Designing a minibinder for a Hyphomicrobiales nuclease

Target nuclease, possibly a single domain: MGKRGALWSRLAICAIGSALSVFSGCGDATAQGLPEAVIGKAQVYDGVTFDLLQDTGSYRTLTRIRLETVVSCELRQKARHADVDWPCGAVATAWLTSRTLSEDVQCRPTRLLSGGGYRAQCYVSGTDLAAAGLSQGMYVIDSRQHEYLLPGYAELEATAKAIGAGLWSSEFMTPTDWRRAHGTYNPLAPQRW

Starting binder: MTKKEIVEKKFNKIFKEIRKEKNPKKAKELQREMYKEIAEADLTDKDMVELAKMVYVEVEKIL

In silico complex, binder last:
Amino acid sequence: MGKRGALWSRLAICAIGSALSVFSGCGDATAQGLPEAVIGKAQVYDGVTFDLLQDTGSYRTLTRIRLETVVSCELRQKARHADVDWPCGAVATAWLTSRTLSEDVQCRPTRLLSGGGYRAQCYVSGTDLAAAGLSQGMYVIDSRQHEYLLPGYAELEATAKAIGAGLWSSEFMTPTDWRRAHGTYNPLAPQRW
Amino acid sequence: MTKKEIVEKKFNKIFKEIRKEKNPKKAKELQREMYKEIAEADLTDKDMVELAKMVYVEVEKIL
């Protein structure tokens, strides 16, 4: 009655190799698949999306990053101030590019992206990029991602809005609504965007 | 000249004035006008981003 469990446990673990699919969980299963940090040089595609280049000497790895919880105008999106359009997507892209140019960007992944890569909280020289963007009105909080909101972001956005920083000086479509109306094509990004 | 080159030549003259005057308030005003020009010039996405980067970098030097 009580003798079979031990034997079968050992047989199950020896299927480690075969834990491929089912007990690959045994050998190859990864829990969350989130590395503790991803560090590299940024290749920026829009105000919140970039690849991190990690060069190991003999192999080069690109990891897609989307900043956690924040959004910017889409690359082709414009905002309107005093009846004049301005290129809020290009400006947000330029802002992030200038903040990351020639810098090591340190990202802490928070979630997997479905197409590969991560949503992450990212830093340059100790400065949280999403927080800086919120403070300057380059980013807004994505209402669809509110459950993942990081501490302090709501207050930074509220302050930027109160002083009319960046986007908050203007009328703009939410990036989500803009994507729905115009699609997700981004000529600066690899095809999978 | 391409649309980008026409805009870029205008901006290079403005950058010379910004660097000469070193007035942050005037530089911010000119920055807004340059972004308006970018938005109105019917540029490719790549050219818009390149010009926006140029404007941002040059104005930040004064601010």
């Amino acid at each position: 009655m009580g003798k079979r469990g031990a034997l079968w446990s050992r047989l199950a673990i020896c299927a480690i190799g075969s834990a491929l699919s089912v007990f690959s969980g045994c050998g190859d299963a990864t829990a969350q698949g989130l590395p503790e940090a991803v560090i590299g040089k940024a290749q920026v595609y829009d105000g919140v999306t970039f690849d991190l280049l990690q060069d190991t000497g003999s192999y080069r790895t690109l990891t897609r990053i989307r900043l956690e919880t924040v959004v910017s105008c889409e690359l082709r999106q414009k905002a309107r101030h005093a009846d004049v359009d301005w290129p809020c997507g290009a400006v947000a892209t330029a802002w992030l590019t200038s903040r990351t140019l020639s810098e090591d960007v340190q990202c802490r992944p928070t979630r997997l992206l479905s197409g590969g890569g991560y949503r992450a909280q990212c830093y340059v020289s100790g400065t949280d990029l999403a927080a800086a963007g919120l403070s300057q009105g380059m980013y807004v909080i994505d209402s669809r991602q509110h459950e993942y909101l990081l501490p302090g972001y709501a207050e930074l956005e509220a302050t930027a809005k109160a002083i009319g920083a960046g986007l908050w000086s203007s009328e703009f479509m939410t990036p989500t609504d803009w994507r729905r109306a115009h699609g997700t094509y981004n000529p600066l990004a690899p095809q999978r965007w | 000249m391409t649309k980008k080159e026409i805009v870029e030549k205008k901006f290079n003259k403005i950058f010379k004035e910004i660097r000469k005057e070193k007035n942050p308030k005037k530089a911010k005003e000119l920055q807004r006008e340059m972004y308006k020009e970018i938005a109105e010039a019917d540029l490719t996405d790549k050219d818009m981003v390149e010009l926006a980067k140029m404007v941002y970098v040059e104005v930040e030097k004064i601010l």

Every structure and binding effect described here is computed, and none is measured.

Step 1. Problem: Do phenylalanine in place of Ala39 and aspartate in place of Met48 make a better or worse binder than the parent, the best design so far? Solution: A worse one, by prediction, with no reliable bound arrangement. In the parent, Ala39 meets target Lys78 and Trp86, while Met48 grazes target Ala90. Added bulk, added charge or both could be responsible.

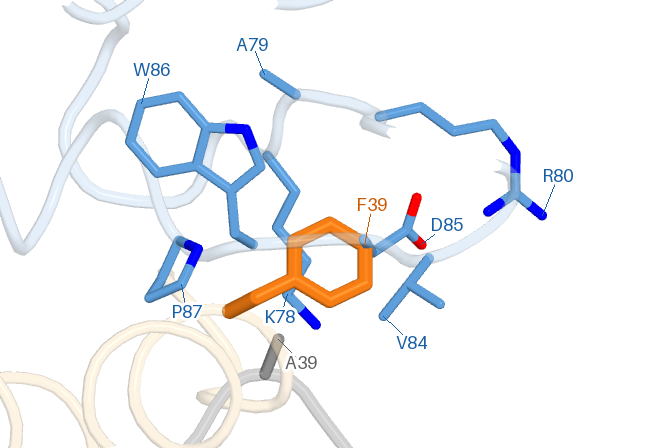
Phenylalanine in place of Ala39, overlaid on the parent's pose near target Lys78, Trp86 and Pro87, with the old side chain gray, the new one orange and target residues blue. The close-ups each come from a single predicted structure, whose polar contacts are dashed; the text follows the consensus of the predictions, so the two can differ.

Step 2. Problem: Would I regret ordering leucine in place of Ala52? Solution: Probably; predicted binding gets worse. The alanine, in the binder's third helix, rests against target Ala90, and the variant has no dependable placement. There may be too little room for leucine.

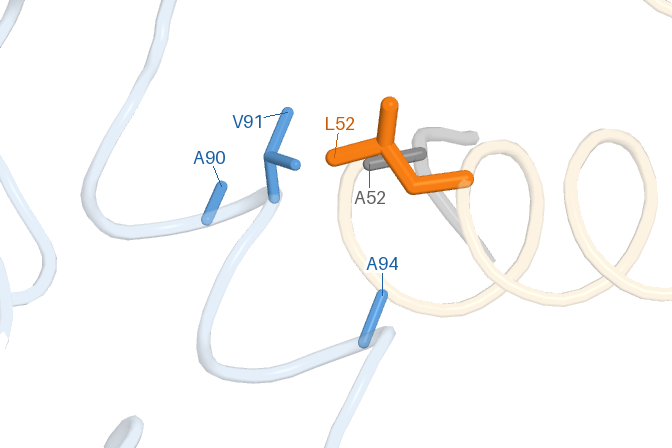
Leucine in place of Ala52, with target Ala90, Val91 and Ala94.

Step 3. Problem: Is phenylalanine in place of Ile38 better, worse or the same for binding? Solution: Worse, as modelled. The isoleucine, in the second helix, touches target Pro87. The variant cannot be positioned with confidence, perhaps because the rigid ring fits poorly.

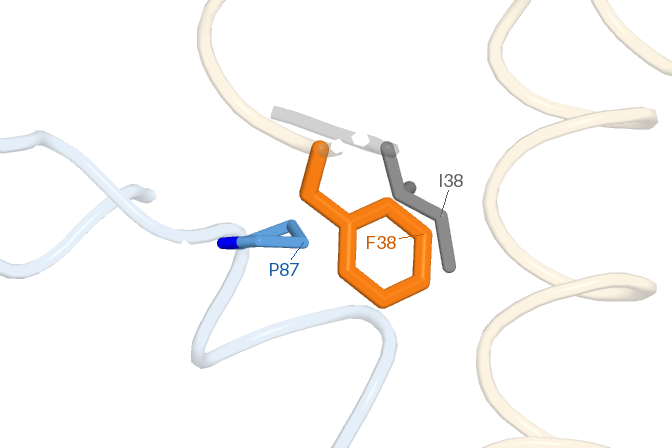
Phenylalanine in place of Ile38, beside target Pro87.

Step 4. Problem: Is glutamine in place of Met54 an improvement or a regression? Solution: A large predicted improvement, and this variant becomes the parent. Neither side chain steadily touches the target. Binder Ala39 gains target Pro87 and binder Lys53 loosens from target Ala94 and Thr97, but these shifts do not explain the gain.

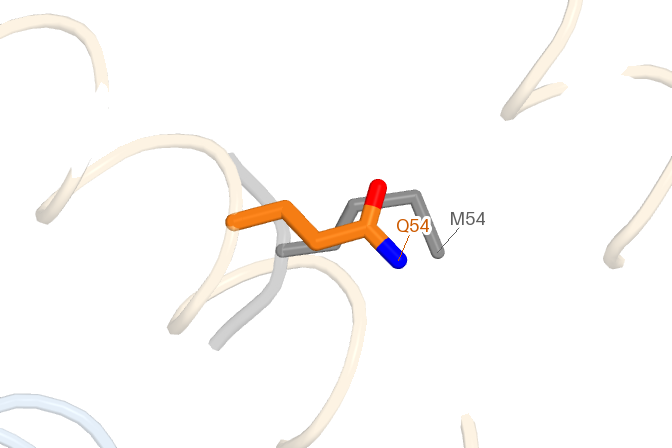
Glutamine in place of Met54, with no target residue close enough to draw.

Step 5. Problem: Does leucine in place of Lys28 strengthen the binder's hold? Solution: No, computed binding gets much weaker, and the bound arrangement becomes uncertain. This second-helix lysine has no lasting target contact, so the interface offers no explanation.

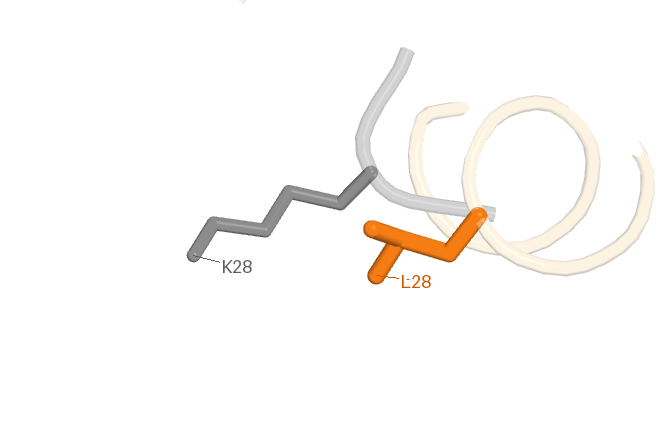
Leucine in place of Lys28, with no target residue nearby.

Step 6. Problem: True or false: asparagine in place of Glu8 boosts affinity. Solution: False; predicted affinity falls sharply. Both residues stay clear of the target, and contacts elsewhere shift without an evident cause for the loss. Asparagine favors helices less than glutamate does, so the binder's first helix may suffer.

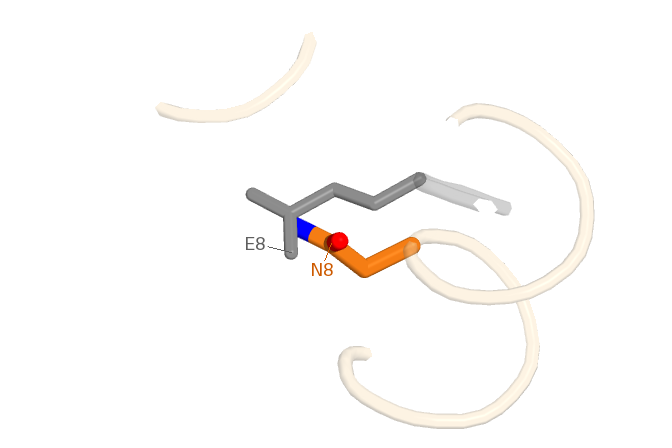
Asparagine in place of Glu8, with no target residue in range.

Step 7. Problem: Do glutamine in place of Asn12 and methionine in place of Arg32 make a better or worse binder? Solution: A much worse one, by prediction. Position 12 remains off the interface. Met32 keeps the arginine's contact with target His81 and adds Trp86, while binder Ala39 loses target Pro87. Neither replacement can be singled out.

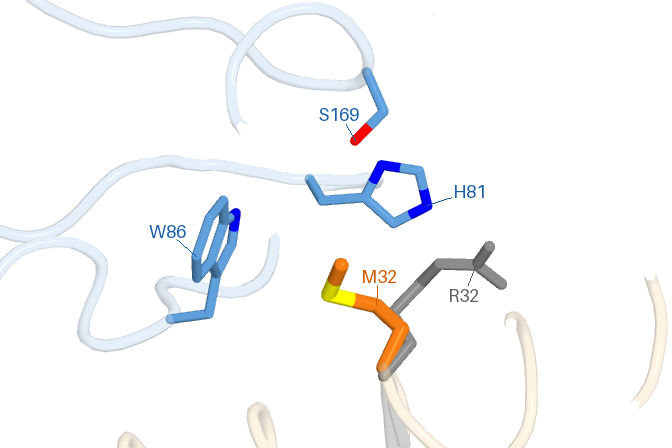
Methionine in place of Arg32, with target His81 and Trp86.

Step 8. Problem: Would I regret ordering serine in place of Val49? Solution: Probably; modelled binding gets far worse, and no convincing complex emerges. The valine covers Ala90, Thr93 and Ala94 on a target helix. Small, polar serine presumably cannot fill this largely nonpolar patch.

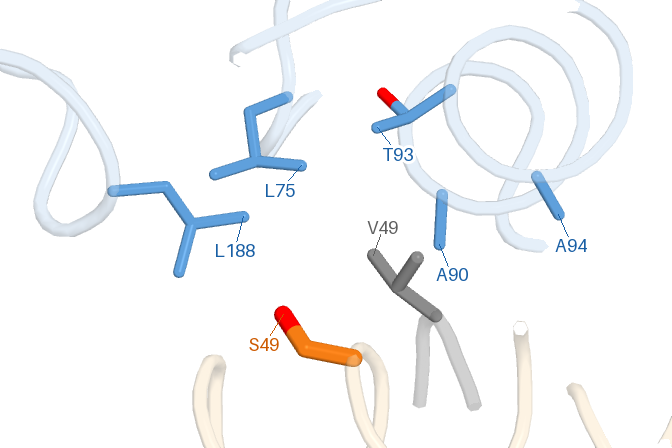
Serine in place of Val49, overlaid on the parent's pose near target Ala90, Thr93 and Ala94.

Step 9. Problem: Is leucine in place of Lys53 better, worse or the same? Solution: Better, as computed, and the replacement is carried forward. The lysine only brushes target Ala94, Thr97 and Ser98, whereas leucine settles against Ala94 and Ser98. A nonpolar side chain seems to suit this uncharged stretch of helix.

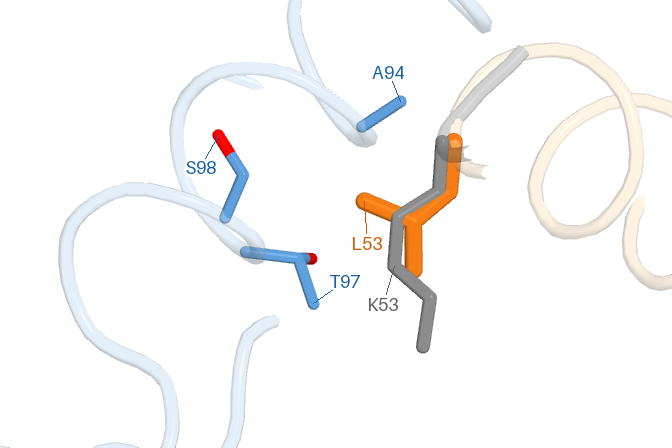
Leucine in place of Lys53, with target Ala94, Thr97 and Ser98.

Step 10. Problem: Is threonine in place of Leu53 an improvement or a regression? Solution: A predicted regression. Threonine keeps target Ala94 but loses Ser98. Being shorter and more polar, it probably covers the helix less well.

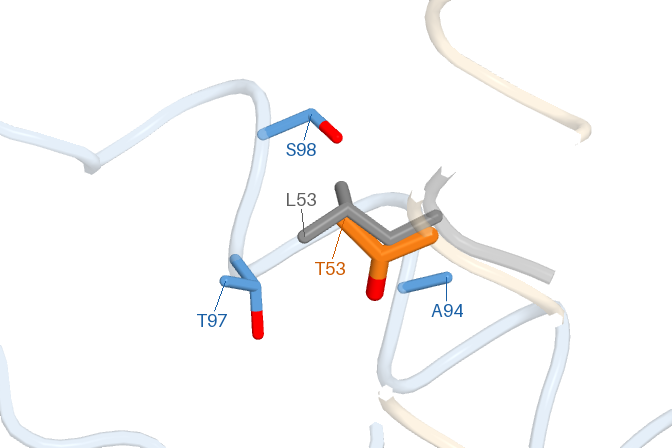
Threonine in place of Leu53, with target Ala94, Thr97 and Ser98.

Step 11. Problem: Do isoleucine in place of Ala52 and serine in place of Tyr56 strengthen the hold? Solution: No, modelled binding gets much weaker. Ile52 extends the alanine's contact with target Val91 to Pro87, Ala90 and Ala94, but Ser56 gives up the tyrosine's contacts with target Trp95 and Ser98. Crowding at 52, the missing ring or both may outweigh the new contacts.

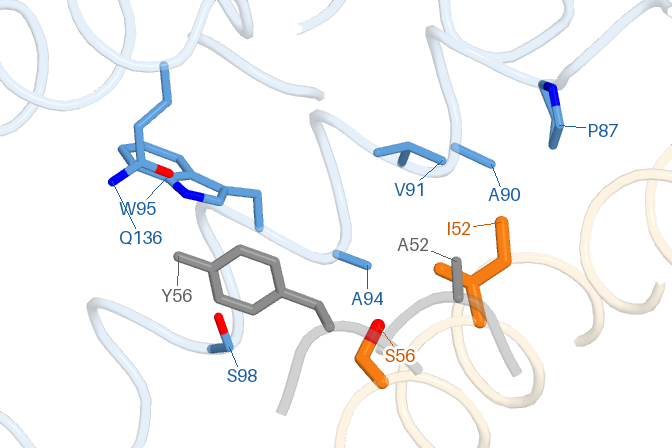
Isoleucine in place of Ala52 and serine in place of Tyr56, with target Pro87, Ala90, Val91, Ala94, Trp95 and Ser98.

Step 12. Problem: True or false: arginine in place of Asp45 boosts affinity. Solution: False; computed affinity drops steeply. The aspartate, early in the third helix, forms a salt bridge with target Arg76. Arginine instead touches target Trp193 and hydrogen-bonds to Tyr185, which apparently cannot make up for the lost charge pair.

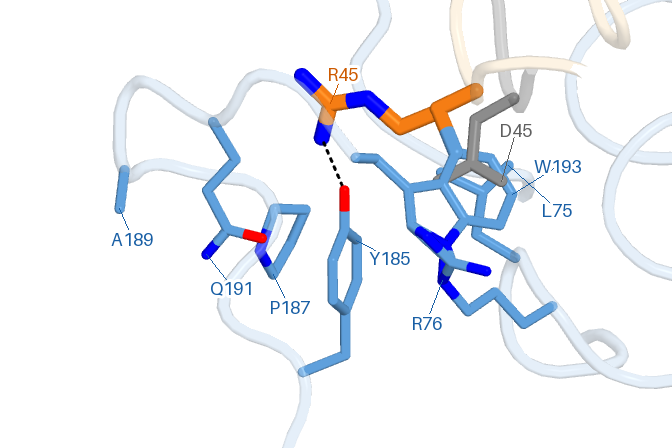
Arginine in place of Asp45, with target Leu75, Arg76, Tyr185 and Trp193.

Step 13. Problem: Does glycine in place of Ala52 make a better or worse binder? Solution: A far worse one, by prediction, with no trustworthy placement. In this parent, the alanine lies against target Val91. Glycine removes its methyl group and may also loosen the binder's helix.

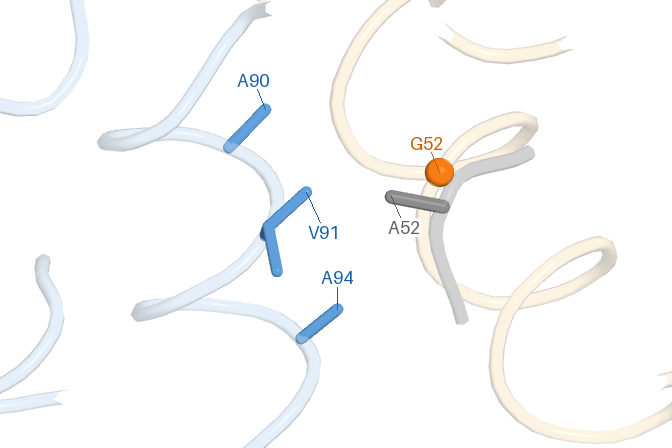
Glycine in place of Ala52, with target Ala90, Val91 and Ala94.

Step 14. Problem: Would I regret ordering phenylalanine in place of Lys4 with isoleucine in place of Ala39? Solution: No, predicted binding improves, and both enter the parent. Position 4 stays off the interface. Ile39 keeps the alanine's contacts with target Lys78, Asp85 and Trp86, adds Pro87 and Trp193, and forms a backbone hydrogen bond with Trp193. Fuller nonpolar packing is a plausible cause, though neither replacement is tested alone.

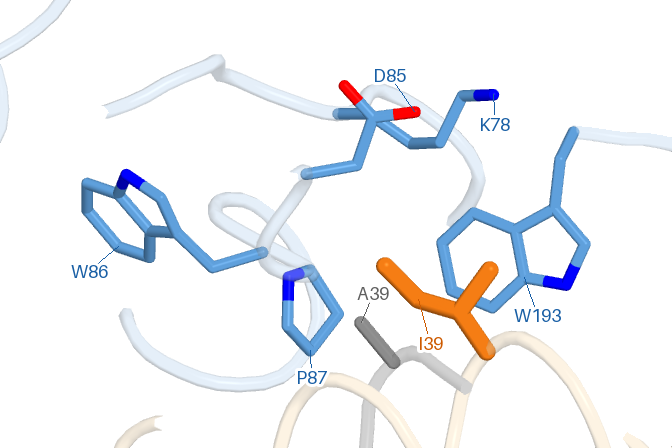
Isoleucine in place of Ala39, with target Lys78, Asp85, Trp86, Pro87 and Trp193.

Step 15. Problem: Is methionine in place of Tyr35 better, worse or the same? Solution: Much worse, as modelled. The tyrosine, in the second helix, spans target Trp86, Pro87 and Val91. Methionine loses Trp86, and binder Met48 leaves target Leu75 and Arg76. A broad aromatic ring likely seats the binder better than a flexible chain.

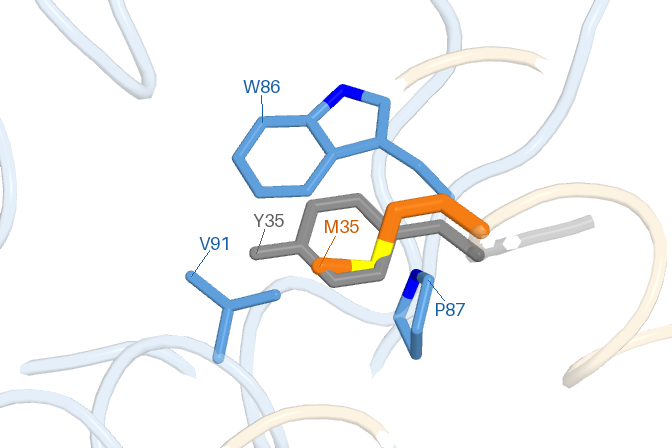
Methionine in place of Tyr35, with target Trp86, Pro87 and Val91.

Step 16. Problem: Is aspartate in place of Leu43 an improvement or a regression? Solution: A large predicted regression, leaving the binder's position uncertain. This loop leucine makes a backbone hydrogen bond with target Arg76. Aspartate could make that bond too, so the harm may lie in a disturbed loop shape.

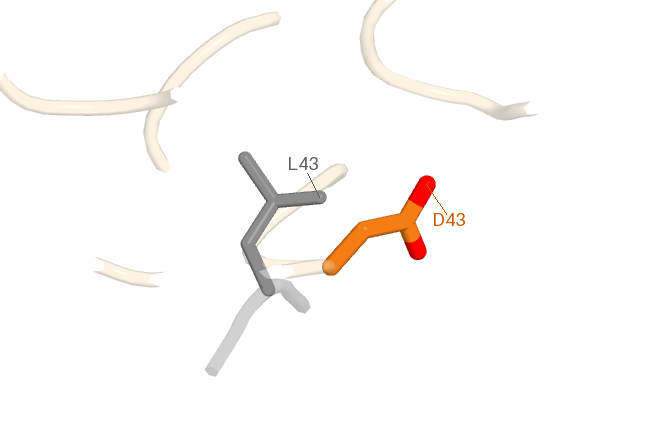
Aspartate in place of Leu43, with no target residue close enough to show.

Step 17. Problem: Do histidine in place of Arg32 and alanine in place of Ile38 strengthen the hold? Solution: No, computed binding stays roughly level, and the parent is retained. His32 meets target His81 and Trp86, where arginine only skims His81. Position 38 now has no steady target contact with either side chain. Binder Asp42 gains target Arg192 while binder Met48 loses target Leu75 and Arg76, so the changes may cancel.

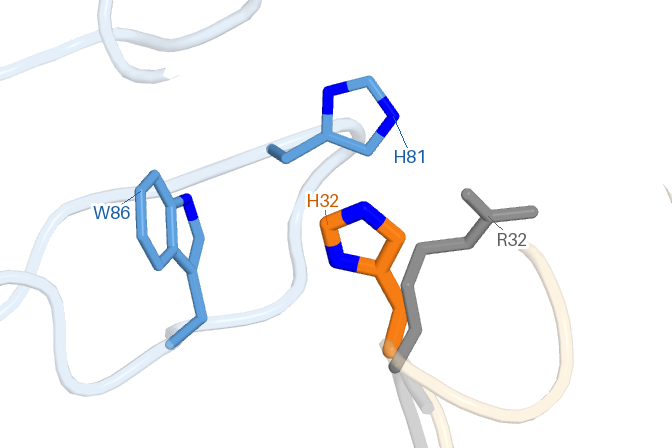
Histidine in place of Arg32, with target His81 and Trp86.

Step 18. Problem: True or false: glutamate in place of Ile39 with isoleucine in place of Leu53 boosts affinity. Solution: False; predicted affinity stays about level, and the parent stands. Glu39 gains a salt bridge with target Lys78, but loses Trp193 and sits near the like-charged Asp85. Ile53 keeps target Ala94 and Thr97 but loses Ser98. These gains and losses may offset each other.

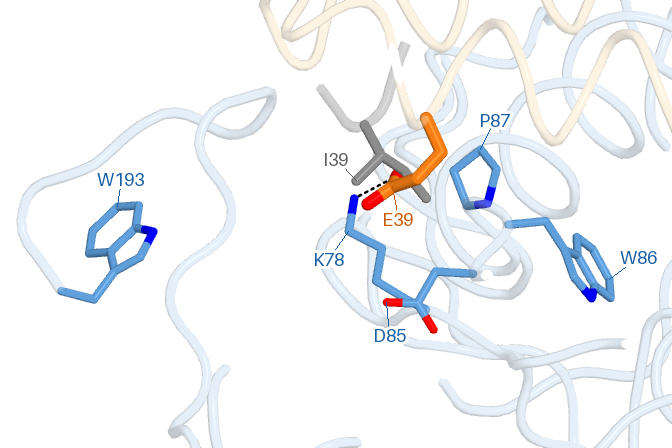
Glutamate in place of Ile39, with target Lys78, Asp85, Trp86, Pro87 and Trp193.

The best design overall comes from step 14 and carries Phe4, Ile39, Leu53 and Gln54. Its interface is modelled with confidence, and it is predicted to bind far better than the starting binder.

Final binder: MTKFEIVEKKFNKIFKEIRKEKNPKKAKELQREMYKEIIEADLTDKDMVELALQVYVEVEKIL

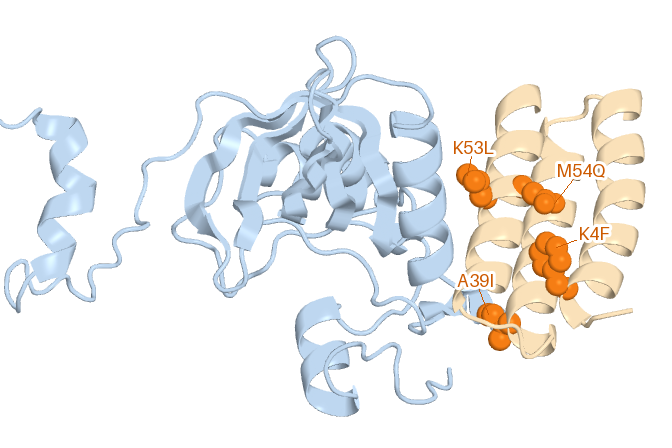
The whole final complex, with the target pale blue, the binder pale orange and side chains that differ from the start as orange spheres.

For this target, the predictions favor mostly nonpolar packing supported by a charge pair. On the binder's second helix, they favor aromatic Tyr35 over target Trp86, Pro87 and Val91, with Ile39 reaching toward target Trp193, although glutamate at 39 is tolerated alongside Ile53. On the third helix, they favor acidic Asp45 opposite target Arg76, then nonpolar Val49, small Ala52 and longer Leu53 along the target helix from Ala90 to Ser98. Binder Met48 against target Leu75 and Trp193, and binder Tyr56 against target Trp95 and Arg99, also look worth keeping, though neither is changed alone.

The predictions disfavor a positive charge at binder position 45, short polar side chains at 49 or 53, either glycine or added bulk at 52, phenylalanine at 38 and aspartate at 43. Away from the interface, they favor keeping Glu8, Lys28 and Gln54, for reasons the contacts do not reveal.